A nanobody against a DinB family protein

The target is a DinB family protein from the Terrabacteria group. Its site combines a loop rich in tryptophan and threonine, the helices flanking that loop, and the start of the chain.

Target sequence: MSDAACERKIALLRASWTYFDEVASRVSAELRKGPRGGGRDRDKIVRHANGAEIQEFAKKVGINTPHDAWRRPEDLRAHREAYCAAIREYNSRGAWARTWTVQYVIRHSAYHMLDHAWEMEDRDLSDGS

Starting nanobody: QVQLVESGGGLVQPGGSLRLSCAASGFSISSSNVIQLGWFRQAPGQGLEAVAAIIPEDGSTYYADSVKGRFTISRDNSKNTLYLQMNSLRAEDTAVYYCAANTEPRRGLDDPWDYWGQGTLVTVSS

A model of the two together, with the target as the first chain:
């Protein structure tokens, strides 16, 4: 894709991180359970969403971040900057992200963050829900 | 029912050309639900290799380094068909070639390549 299109999609990915982090900071630690008493609480969702990006998505563009980096804000920030830089570099070469396209890496990464941000927000118990 | 059917494989001499076709049915390759279309190959005793892809949204194309400048992915929306033009063929291009599509609804989270053809054999040999 063009450099301009790549930057636009990266901006959307960054917005998904901002929204996810904001939601995680304000929802209750315990979340509303499903009809069968199932569902992950906030901290498990945060671990899963960041973990999937670190261990699955970013590895496809050659980023090898320690699996627990999400526990430290500075390390997570550095990971996200490295991930955006790798996305740009792969796009500039028209390179495959293993068997994924760069467009799908960005799309799936942003969707996964957004989906889990909505999961937490919909199940939040903070306001008498 | 989504189906992909490859054709155009065969025996060709080194330096020759072939055009592979992938006829799609059960969906339109021009639909906004089509995320990506691609070609993969598997040589005897080898793993699956991504060869080429096209992104319908913006027309972006991807190629394996081993085929850049020799292979061209394209499509004809009116025939609902994906193509792979293979020029300057080499012995190492011998493989079964598969067409694949990502038409995943937004809630699908697994492998992006949802649908696969049965393959067409290309043999490059003297």
């Amino acid at each position: 894709m063009s450099d301009a299109a790549c930057e636009r999609k990266i901006a959307l990915l960054r917005a998904s991180w901002t929204y996810f982090d904001e939601v995680a900071s304000r929802v209750s630690a315990e979340l509303r359970k499903g009809p069968r008493g199932g569902g992950r609480d906030r901290d498990k969702i945060v671990r899963h969403a960041n973990g999937a990006e670190i261990q699955e998505f970013a590895k496809k563009v050659g980023i090898n971040t320690p699996h627990d980096a999400w526990r430290r804000p500075e390390d997570l920030r550095a990971h996200r900057e490295a991930y955006c830089a790798a996305i740009r570099e792969y796009n500039s070469r028209g390179a495959w992200a293993r068997t994924w396209t760069v467009q799908y890496v960005i799309r799936h990464s942003a969707y996964h963050m957004l989906d889990h941000a909505w999961e937490m927000e919909d199940r939040d118990l903070s306001d008498g829900s | 029912q989504v189906q992909l059917v490859e054709s155009g494989g065969g025996l060709v001499q080194p330096g020759g050309s072939l055009r592979l076709s992938c006829a799609a049915s059960g969906f339109s390759i021009s639909s906004s639900n089509v995320i990506q279309l691609g070609w993969f190959r598997q040589a005897p005793g080898q793993g699956l290799e991504a060869v080429a892809a096209i992104i319908p949204e913006d027309g972006s194309t991807y190629y394996a380094d081993s085929v850049k400048g020799r292979f061209t992915i394209s499509r004809d929306n009116s025939k609902n068909t994906l193509y792979l033009q293979m020029n300057s063929l080499r012995a190492e291009d011998t493989a079964v070639y598969y067409c694949a599509a990502n038409t995943e609804p937004r809630r699908g989270l697994d492998d992006p390549w949802d649908y696969w053809g049965q393959g067409t054999l290309v043999t490059v040999s003297s």

Every judgment of binding here, like every structure, is computed rather than measured. Numbering runs sequentially along each chain, and all mutations are in the binder.

Which binds more strongly, the starting design or its Y62G variant? The starting design, by a wide predicted margin. In CDR2, Y62 lies against target G94, A95, W96, T101 and Q103, and hydrogen bonds to Q103 and the V102 backbone. Glycine has no side chain to cover this patch, which probably explains why no reliable binding arrangement emerges.

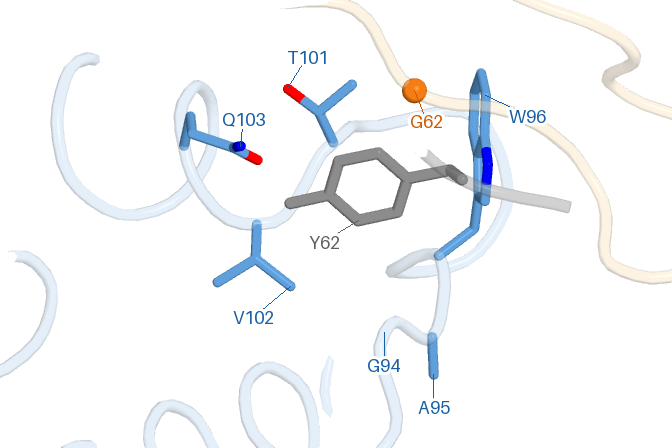
Y62G beside target G94 to W96 and T101 to Q103, with the old side chain gray, the new one orange and the target blue. These views use one predicted model apiece and draw its polar contacts as dashes; the text follows the consensus of the predictions, so the two can differ.

What happens to binding with A53Y and R106L together? It is predicted to get much weaker. A53 in CDR2 originally touches target W96, while the backbone of R106 in CDR3 hydrogen bonds to target Y111. Tyrosine may crowd W96, but the variant cannot be placed with confidence, and neither mutation is tested alone.

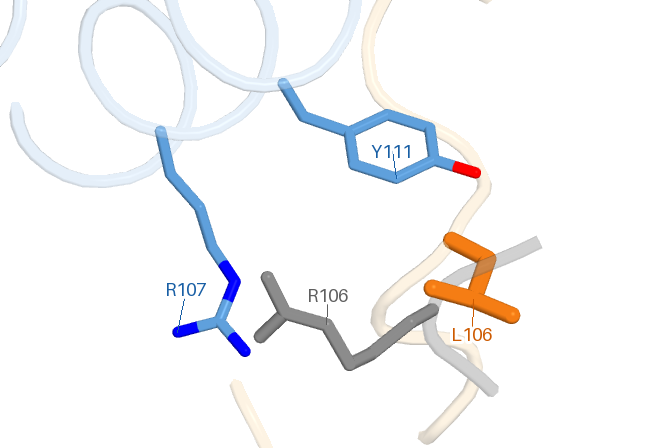
R106L laid onto the earlier pose, near target R107 and Y111.

Would the binder hold on more firmly with N102W? No, far less firmly in the model. N102 in CDR3 only grazes target Y104, and the tryptophan variant has no convincing fit. There may be too little room for so large a ring.

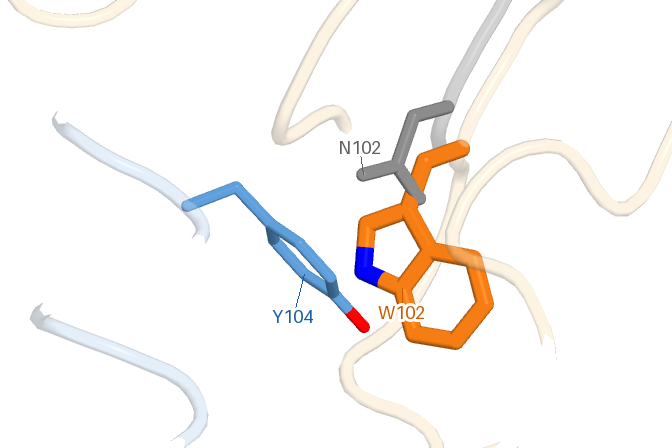
N102W beside target Y104.

What does E57D do to affinity? It lowers the predicted affinity. E57 in CDR2 forms a salt bridge with target K9. Aspartate keeps the charge but is one carbon shorter, so reach may matter, although the variant's placement is too uncertain to confirm this.

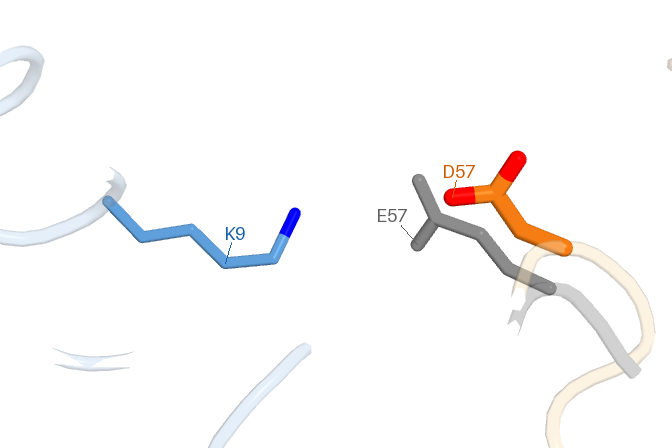
E57D beside target K9.

Does binding rise after P112Y? No, computed binding falls sharply. P112 in CDR3 nestles against target W100 and Y104, and with tyrosine no dependable complex appears. The compact proline ring probably suits these aromatic neighbours better than a long side chain does.

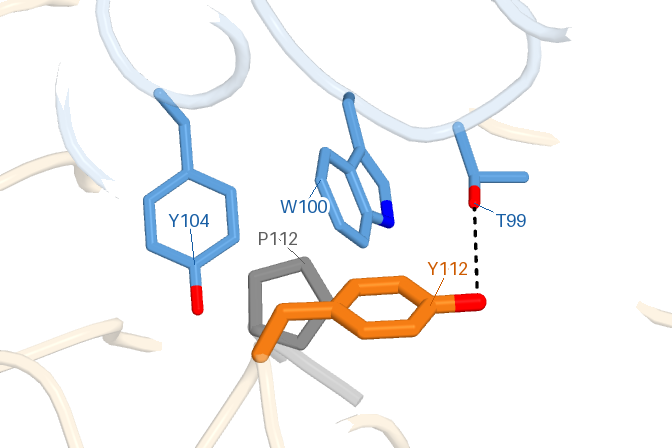
P112Y with target T99, W100 and Y104.

Which is stronger, the starting design or a variant with Y62L and L109R? The variant is predicted to be stronger and becomes the best design so far. L62 still touches target W96 and T101 but gives up the tyrosine's hydrogen bonds, and binder S60 loses its bond to the target M1 backbone. In CDR3, L109 brushes target H108, whereas R109 finds no lasting partner. The contacts do not explain the gain, and neither mutation can take sole credit.

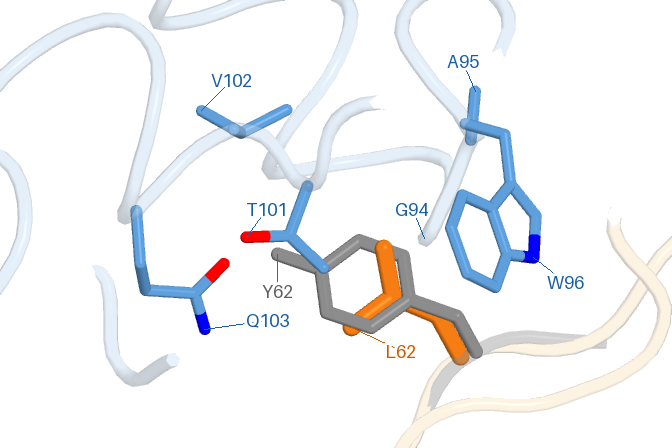
Y62L with target G94 to W96 and T101 to Q103.

What happens if I55L is added? Very little: predicted binding is roughly unchanged, and I55 stays. This CDR2 isoleucine touches target T101 and Q103, while leucine reaches only Q103. Binder L62 meanwhile picks up target G94 and A95, which may offset the loss.

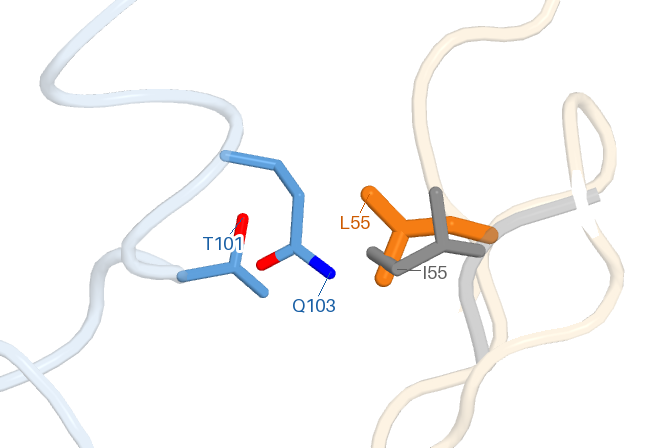
I55L beside target T101 and Q103.

Would L62I give a firmer hold? Yes, the modelled hold is firmer, and the mutation is carried forward. Isoleucine keeps the contacts with target W96 and T101 and adds A95. The two side chains are equal in size, so branching closer to the backbone seems to fit this loop better.

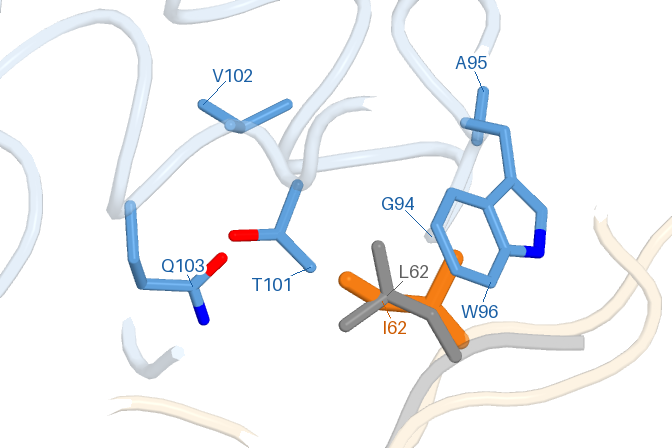
L62I with target G94 to W96 and T101 to Q103.

What do I55Q and R109S do to affinity? They lower it greatly in the prediction. Q55 keeps target Q103 but loses T101, and S109 makes no stable contact where arginine skims target H108. Binder I62 also loses target T101, and the E57 salt bridge to target K9 disappears, despite a new backbone bond from binder Y63 to target W96. A polar residue at 55 may unsettle CDR2, but the two mutations cannot be separated.

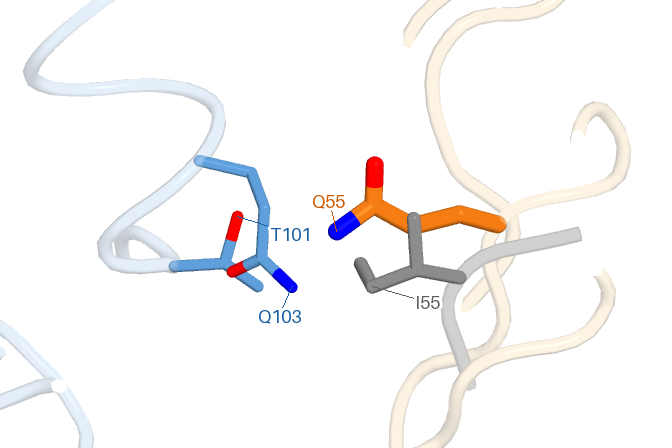
I55Q beside target T101 and Q103.

Does binding rise after G108Y? Yes, predicted binding rises, making this the best design so far. G108 in CDR3 just reaches target H108, and the tyrosine has no consistent target contact. Elsewhere, binder I35 gains target Y104, binder Q36 stops resting on target T101, and binder D110 is no longer close to the like charge of target E56. The benefit may therefore be indirect.

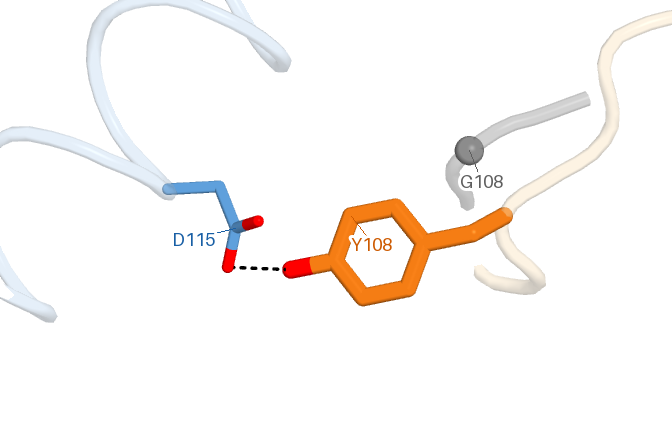
G108Y near target D115, with the old binder laid onto the new pose.

Which binds more strongly, the best design so far or one with Q36I and I62L? The best design so far, by a large computed margin. The variant has no trustworthy placement. Isoleucine's side chain cannot replace the hydrogen bond from Q36 in CDR1 to target T101, and I62L undoes an earlier gain beside target A95 and W96. Both may contribute.

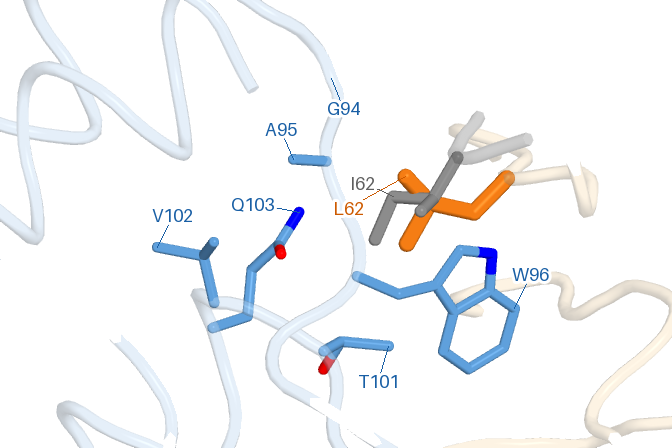
I62L with target G94 to W96 and T101 to Q103.

What happens with D58L and Y108E? Binding is expected to become much weaker. In CDR2, L58 keeps the aspartate's contact with target M1 and adds Q103, while E108 gains a backbone hydrogen bond to target H108. However, binder framework residues F40 and V51 lose target W96, and binder S60 loses its bond to M1. These losses may outweigh the gains, though which mutation causes them is unclear.

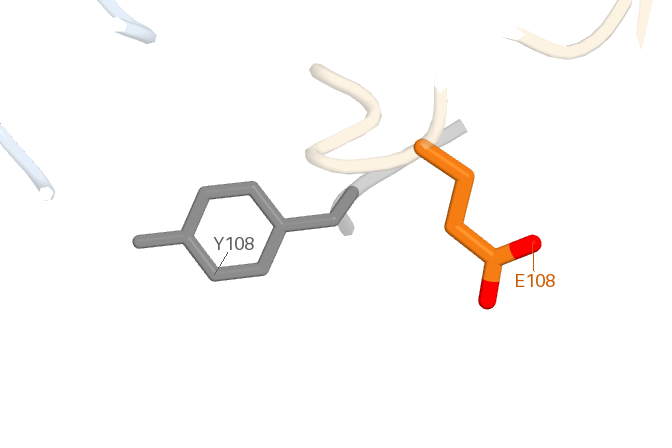
Y108E, with the old binder laid onto the new pose and no target residue close enough to draw.

Would the binder grip more firmly with I62Y and P105V? No, the predicted grip is far weaker. Y62 regains its hydrogen bonds to target V102 and Q103, and position 105 in CDR3 only grazes target R107 either way. Binder F40 and V51 again lose target W96, and binder K68 loses its bond to the target R93 backbone. The bulkier tyrosine or the loss of proline's rigidity could be responsible.

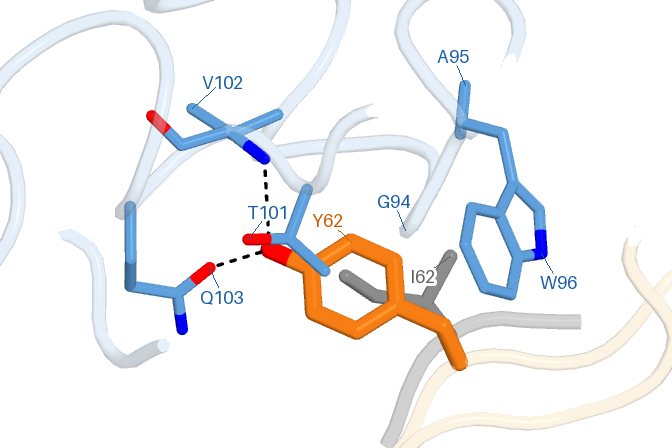
I62Y with target G94 to W96 and T101 to Q103.

What does P112F do to affinity? It sharply lowers the computed affinity. Phenylalanine loses the proline's contacts with target W100 and Y104, and the binder shifts. Its Q36 gains contacts with target T101 and Y104, but its F40 and V51 part from target W96. As with tyrosine, a large ring seems unable to stand in for proline.

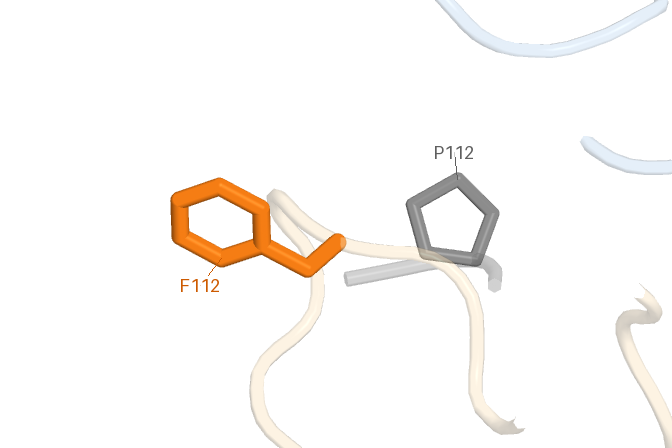
P112F, with the old binder laid onto the new pose and no target residue close enough to draw.

Does binding rise after D58F? No, it falls steeply in the model. Phenylalanine keeps target M1 and adds A5, K9 and Q103, but binder I35 loses target Y104 and R107, and binder V51 loses its bond to target W96. Bulk at this edge may pull the binder away from more useful contacts.

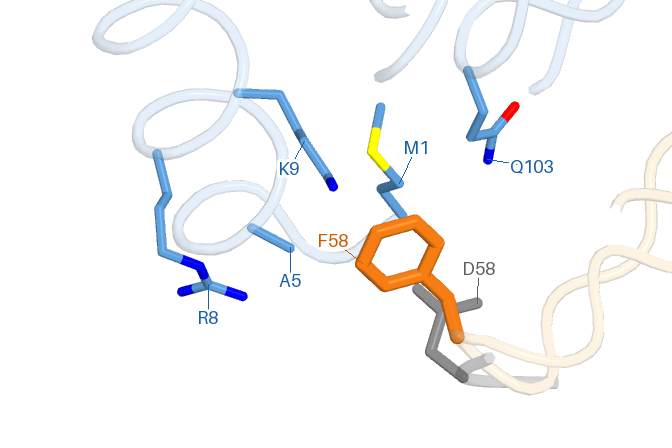
D58F with target M1, A5, R8, K9 and Q103.

The best design overall carries Y62I, G108Y and L109R. It is predicted to bind far better than the start, with moderate confidence in its modelled interface.

Final sequence: QVQLVESGGGLVQPGGSLRLSCAASGFSISSSNVIQLGWFRQAPGQGLEAVAAIIPEDGSTIYADSVKGRFTISRDNSKNTLYLQMNSLRAEDTAVYYCAANTEPRRYRDDPWDYWGQGTLVTVSS

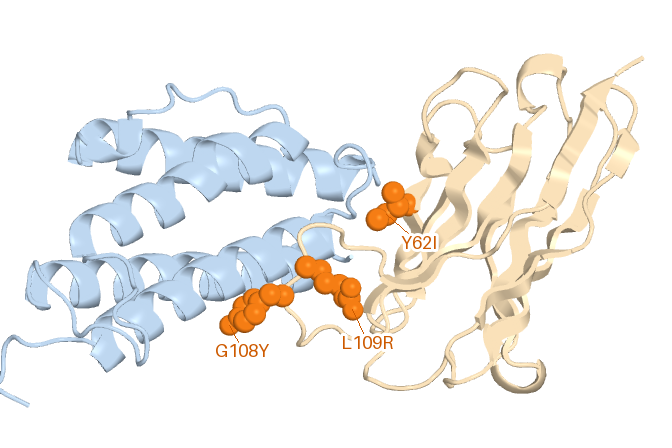
The final complex, with the target pale blue, the binder pale orange and side chains that differ from the start as orange spheres.

What does this target want from a binder? The predictions favor close, largely nonpolar packing around target W96 and T101. Binder F40, A50, A53, I62 and W113 surround W96, and the binder's V51 backbone hydrogen bonds to it. Isoleucine fares best at binder position 62, and either isoleucine or leucine serves at 55. The favored design also keeps P112 against target W100 and Y104, E57 reaching target K9, Q36 bonded to target T101, and I35 against target Y104 and R107. Tyrosine at 108 helps without a lasting contact of its own.

The predictions argue against glycine at binder position 62, a shorter acid at 57, and large aromatic rings at 58, 102 or 112. They also discourage trading the framework's hold on target W96 for new contacts elsewhere, since several variants that make that trade fare much worse.